Student: The target is L-threonylcarbamoyladenylate synthase from Actinoplanes: MTISPAGRASRPPAAGRAAPGPHGRLHLVMLYDCAAVADRDRGIAAAVEAAKSGELVVMPTDTVYGVGADAFTPHAITQLHHARGSDRRVPPPVLVGSRHTLDGLVYSLPRAARELADAFWPGALTIIVEHSPSLQWDLGDTGGVIAVRMPLHPVALEVLREVGPMAVTTANRLGSPSPLTAEEAREQLEYSVRVYLEAGPAADPWPSTVVDVTGDVPRVLRTGSIPVEKLRDVVPDLVEGQV

The starting minibinder is: MTNELIQEVAAQVKEIIDKLNISLDDVDRIYETVREFLKENGLEVDEKTVARIVALIRGYGKSSGIP

Modelled complex:
Amino acid sequence: MTISPAGRASRPPAAGRAAPGPHGRLHLVMLYDCAAVADRDRGIAAAVEAAKSGELVVMPTDTVYGVGADAFTPHAITQLHHARGSDRRVPPPVLVGSRHTLDGLVYSLPRAARELADAFWPGALTIIVEHSPSLQWDLGDTGGVIAVRMPLHPVALEVLREVGPMAVTTANRLGSPSPLTAEEAREQLEYSVRVYLEAGPAADPWPSTVVDVTGDVPRVLRTGSIPVEKLRDVVPDLVEGQV
Amino acid sequence: MTNELIQEVAAQVKEIIDKLNISLDDVDRIYETVREFLKENGLEVDEKTVARIVALIRGYGKSSGIP
């Protein structure tokens, strides 16, 4: 049982309830409404503590709500997949709280990747890059590549800055719609997540645009919020592609 | 194996998967199919490369799981 003994000051107005956690212990599952400044600060602190402890957190982004784990905690990655009903071998995307953090994840960043990140981050751009082989993480069968993004949402950026890189997927069970609020995410993921950060309905129904920069020519794998034309303003030889 | 060859293998295996009506959610079958294809074509079965090919076949960059 992990009911906070300081529940007095550290988690006011959030509605908590005891529930079985991923380890079989009872945990308070907390939702914080970040519209109020005091709740936002407490919610972010709770989310950071949860993530650093290997628990899952739901947070808003500038596209859809995400569910995340510390990228360097393998059992939390397993819990992320269990919560979603997804295959542990499929690596989740990684979100970062700063452009500088990406430099620690990659050995050498291609020029196109640098130019795209400089132009569109923070924002709705995800790039697929080769990660450093020396990283002490277990995201699944990465094949040496990861999808990475710096989101444009102040709540997410604060969490990511304090935790470091997080593995973050859309906050839905596989086969169910992506939730537009933290409350909708909680309806799907329930006790699998320790902290839900609510920041209102997702305004943009489009996911991030995804660009693969691991090949000779950058390749758009998914067109989302950023149109290909805007990407070509930065990298003119960028192509669209599918398997 | 070059990135271009990896993409070509992924495309050819994707055609096989489609013809066999293997679901893209059947990750075990996709891995098995990729390994068999590489073996049958005299290509090295390196698990890092297999993972790259599987990710391309399953549409990793198109996944609704990427926010």

Tutor: All structures and binding changes here come from computation, not experiment.

Student: What do G59A and P67I do to the binder?

Tutor: Predicted affinity rises sharply, making this design the baseline. At the binder's tip, Ile67 keeps proline's contacts with the target's Val168 and Thr169 and adds Thr61, Val64 and Thr170. Ala59, in helix 3, brushes the target's Ile128 and Val210, where glycine had no steady contact. The pose also shifts, and helix 1 gains hydrogen bonds to the target's Glu130 and Asp212, so neither mutation earns sole credit.

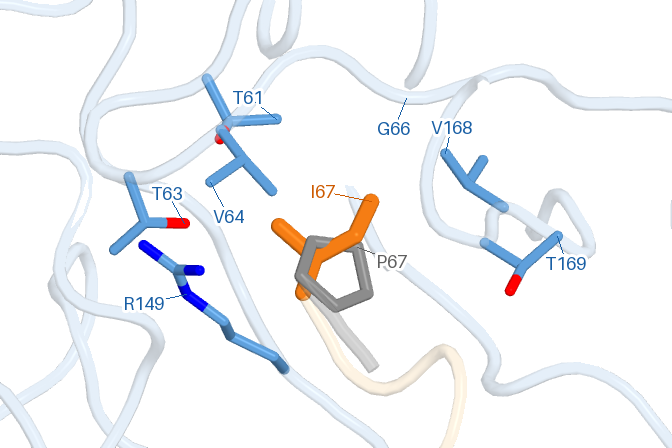
P67I near target Thr61, Val64 and Val168, with the old side chain gray, the new one orange and target residues blue. These views use one predicted model apiece and draw its polar contacts as dashes; the text follows the consensus of the predictions, so the two can differ.

Student: And L56A with I67L?

Tutor: The modelled interaction gets much weaker, so the baseline stays. Shortening Leu56 removes its packing against the target's Ile128. Leu67, branched differently, trades the target's Thr61, Val64 and Val168 for Gly66 and Leu95. Either change could be costly.

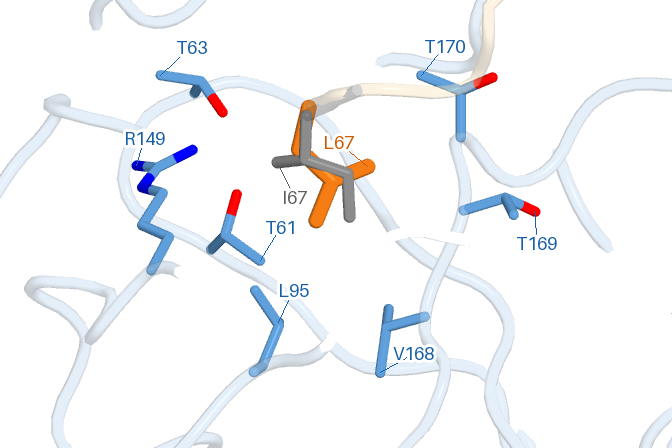
I67L near target Thr61, Leu95 and Val168.

Student: What about A55V and S63D?

Tutor: This design comes out ahead in the prediction and becomes the baseline. Ala55 in helix 3 only grazed the target's Val145, whereas valine nestles against Pro91, Thr142 and Val145. Loop position 63 has no steady contact before or after, so added hydrophobic packing is the likelier cause.

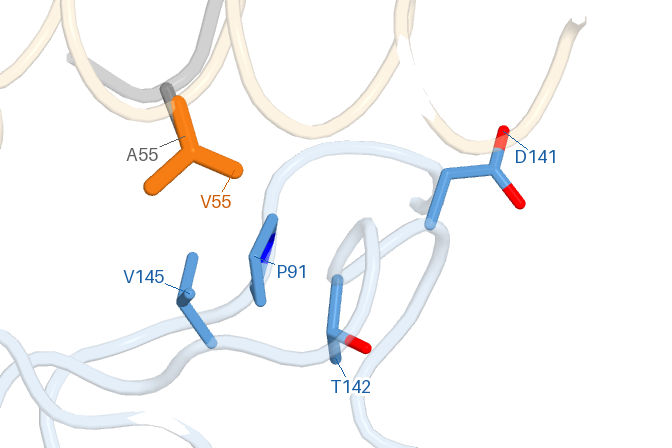
A55V beside target Pro91, Thr142 and Val145.

Student: How do K48H and I66V fare?

Tutor: Predicted affinity holds level, and neither is kept. His48 rests on the target's Gly143 as lysine did. Val66, in the tail, exchanges the target's Val210 for Pro93 while retaining Thr126 and Arg222, so a smaller branched side chain seems adequate.

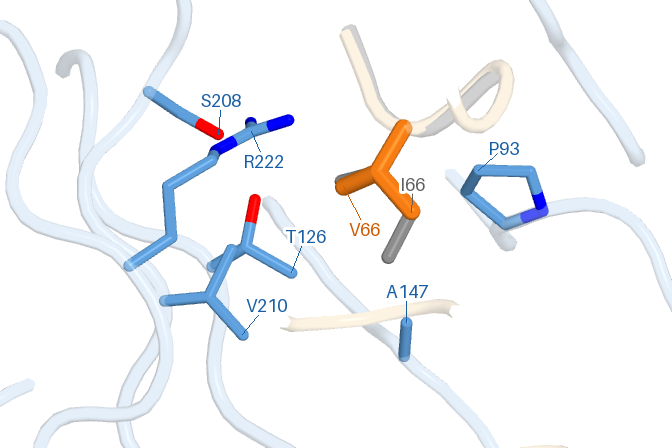
I66V among target Pro93, Thr126, Val210 and Arg222.

Student: What happens with E8R and G61N?

Tutor: The calculation has no preference, and the baseline stands. Arg8 gives up helix 1's salt bridge to the target's Arg219, which appears dispensable. Position 61 still bonds to the target's Arg222 through its backbone, which needs no particular side chain.

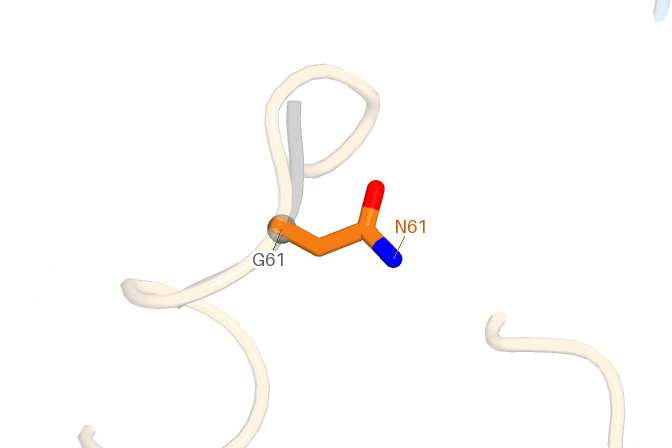
G61N, with no target residue close enough to be drawn.

Student: And A59Y with Y60T?

Tutor: The pair is predicted to weaken binding and is dropped. Tyr59 gains packing on the target's Ile128 and Ala147 and a hydrogen bond to Pro91's backbone. But Thr60 loses the ring that lay against the target's Leu221, Gly241 and Gln242. That loss, or crowding at 59, may outweigh the gains.

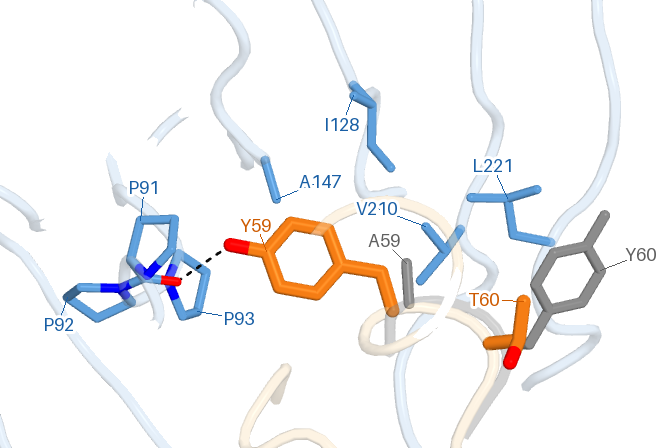
A59Y and Y60T near target Pro91, Ile128 and Leu221.

Student: What do A59D and I66F give?

Tutor: They are strongly disfavored by the calculation and discarded. No reliable bound arrangement emerges, so any explanation is tentative. Aspartate could put a charge by the target's hydrophobic Ile128 and Val210, while phenylalanine might overfill the space by Thr126.

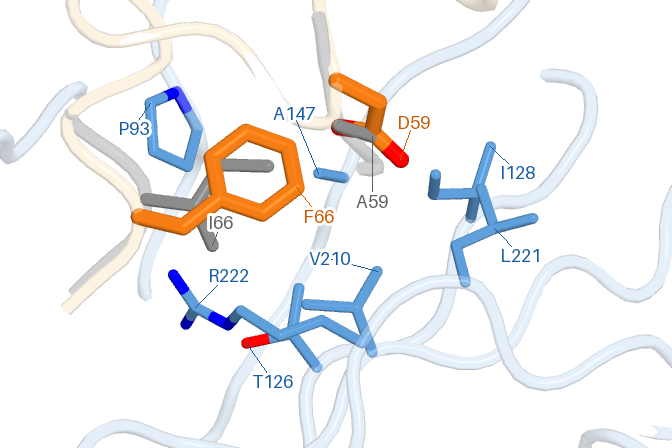
I66F and A59D with target Thr126, Ile128 and Val210.

Student: How about V55A and A59Q?

Tutor: Predicted affinity falls steeply, leaving the baseline in place. Ala55 loses the target's Pro91 and only skims Thr142 and Val145. Gln59 presses on the target's Ile128 and Leu221, but its polar amide may suit them poorly, and the binder's Leu56 loses its contact there.

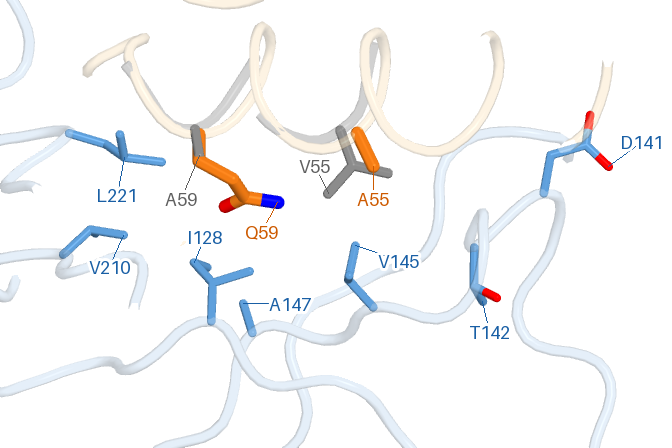
A59Q and V55A near target Ile128, Val145 and Leu221.

Student: What about E4T and V55I?

Tutor: The modelled interaction is about as strong, and we keep the baseline. Thr4, in helix 1, replaces a like-charge approach to the target's Asp216 with an extra hydrogen bond, without evident benefit. Ile55 covers the same three target residues as valine.

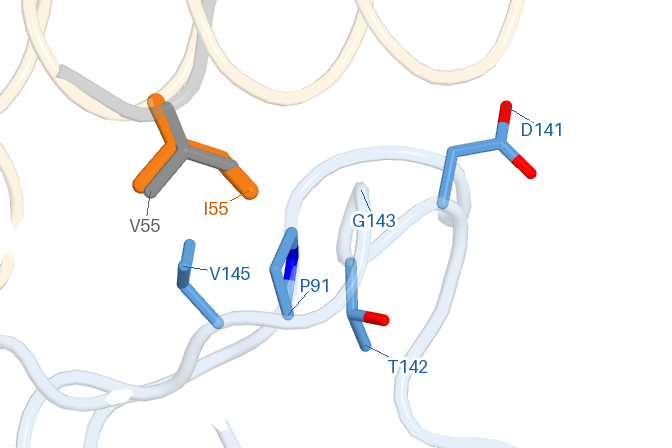
V55I against target Pro91, Thr142 and Val145.

Student: And A59G with G61E?

Tutor: They come out even in the prediction and aren't adopted. Gly59 lightly touches the same target residues as alanine, and Glu61 preserves the backbone bond to the target's Arg222. Alanine's methyl group therefore looks optional.

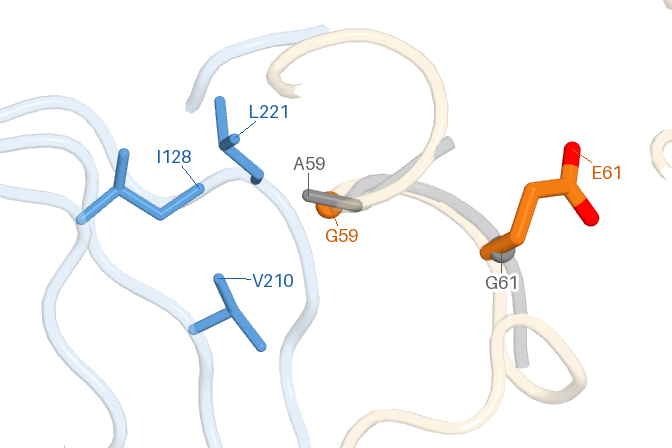
A59G and G61E with target Ile128, Val210 and Leu221.

Student: What if V55I comes with E15K?

Tutor: Predicted affinity hardly moves, so the baseline remains. Position 15 in helix 1 just grazes the target's Gln242 with either charge, and isoleucine again reproduces valine's contacts.

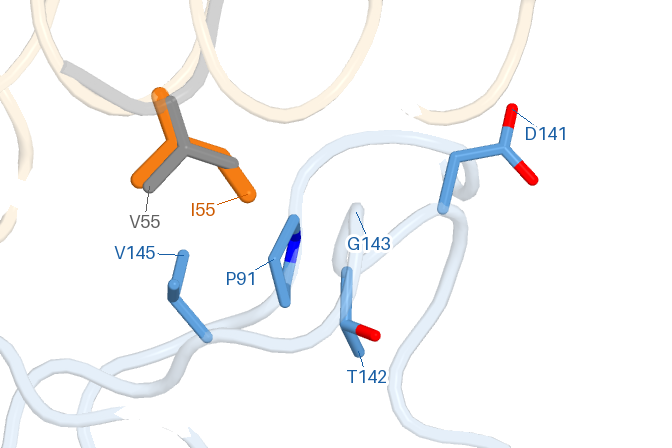
V55I near target Pro91, Thr142 and Val145.

Student: How do V55A and Y60F do?

Tutor: This design comes out behind in the prediction and is set aside. Ala55 again gives up close packing. Phe60 keeps the target's Leu221 and Gly241, swapping Gln242 for Val243. I suspect the shrinkage at 55, though the missing hydroxyl could contribute.

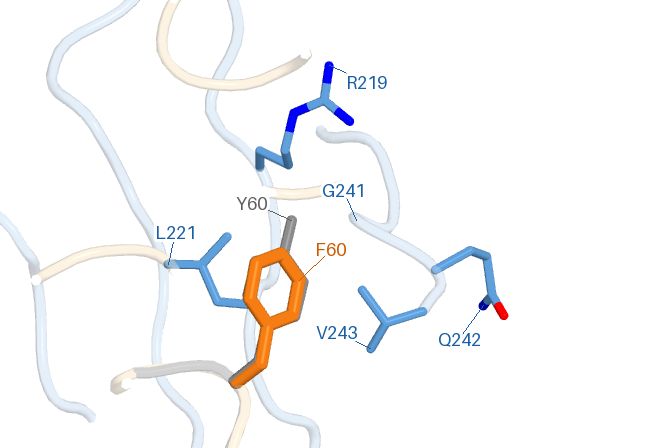
Y60F beside target Leu221, Gly241, Gln242 and Val243.

Student: And K48D with A51K, in helix 3?

Tutor: Predicted binding is essentially unchanged, and neither carries forward. Lys51 adds a salt bridge to the target's Asp141, which alanine merely touched, while Asp48 loosens contact with the target's Gly143. The effects may cancel, or the bridge may gain little against competing water.

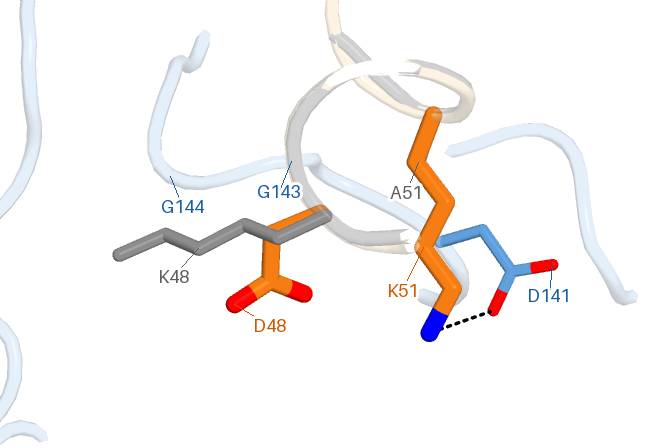
A51K and K48D by target Asp141 and Gly143.

Student: What comes of E4Q and A59L?

Tutor: The modelled interaction gets weaker, so both are dropped. Gln4 removes the like charge near the target's Asp216 and keeps the bond to its backbone. Leu59 packs against the target's Ile128 and Ala147, but the binder's tail loses contacts with target Thr169 and Val210. Even hydrophobic bulk at 59 may disturb the tail.

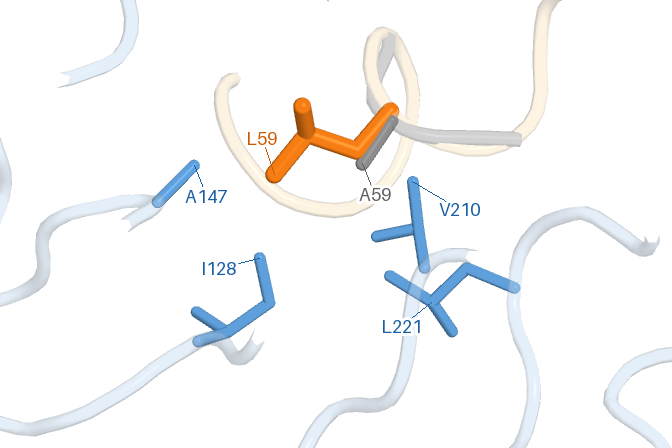
A59L among target Ile128, Ala147 and Val210.

Student: What about K62W and G65K, in the tail?

Tutor: The calculation disfavors them, and the baseline holds. Trp62 reaches the target's Trp206 and Pro207 but loses the backbone bond to Arg222. Lys65 loses glycine's backbone pairing with the target's Thr170 and brings positive charge near Arg84. Lost bonds and repulsion are both plausible causes.

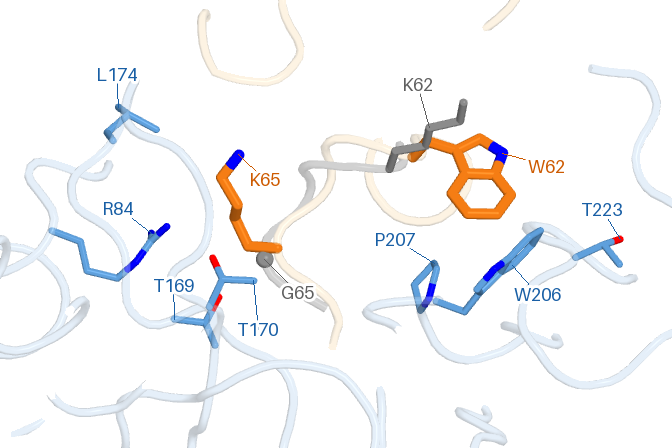
G65K and K62W near target Arg84, Thr170 and Trp206.

Student: And A11Q with I67P?

Tutor: Predicted affinity stays similar, so we retain the baseline. Gln11, in helix 1, turns alanine's faint contacts into hydrogen bonds with the target's Arg219 and Gln242. Pro67 loses the target's Thr61, Val64 and Thr170, gains Pro93, and keeps its backbone bonds to Arg149 and Ser208. Either glutamine compensates or proline serves about as well here.

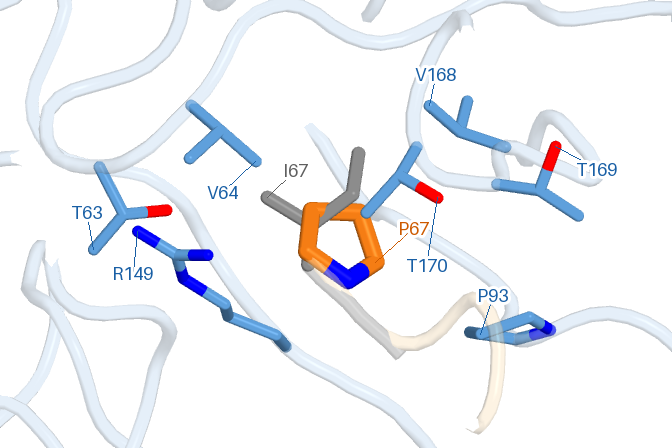
I67P near target Val64, Pro93, Arg149 and Val168.

Student: What do R52H and R58K do?

Tutor: They are neutral in the prediction and aren't kept. His52 loses arginine's salt bridge to the target's Glu130 but still touches Gly143 and Val145. Lys58 lies against the target's Val90 as arginine did. This salt bridge also seems expendable.

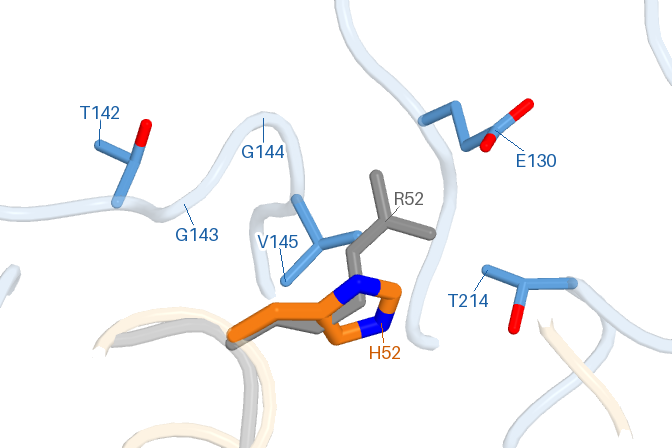
R52H near target Glu130, Gly143 and Val145.

Student: Where does that leave the binder?

Tutor: The best design carries G59A, P67I, A55V and S63D. Its modelled interface is confident, and its predicted affinity is far above the starting design's. Its sequence is: MTNELIQEVAAQVKEIIDKLNISLDDVDRIYETVREFLKENGLEVDEKTVARIVVLIRAYGKDSGII

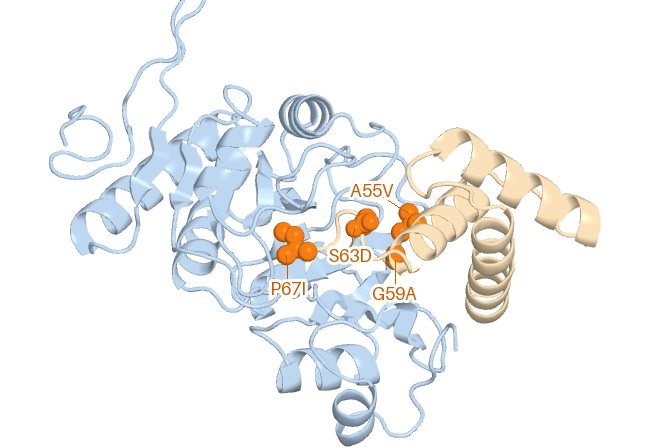
The final complex, with the target pale blue, the binder pale orange and side chains that differ from the start as orange spheres.

Student: So what does this target want from a binder?

Tutor: The predictions favor snug hydrophobic packing from helix 3 and a tail anchored through its backbone, although paired mutations make each assignment an inference.

On helix 3, they favor valine or isoleucine at 55, against the target's Pro91, Thr142 and Val145. They also support keeping Leu56 on the target's Ile128 and Tyr60 on its Leu221. Position 59 looks best as alanine or glycine, since every design with something larger there falls behind.

In the tail, they favor Gly65, isoleucine or valine at 66, and isoleucine or possibly proline at 67, with backbone bonds to the target's Arg149, Thr170, Ser208 and Arg222.

Adding or removing peripheral salt bridges makes little predicted difference. The changes to avoid are shrinking 55, 56 or 60, putting bulk or charge at 59 or 65, and introducing Trp62, Phe66 or Leu67.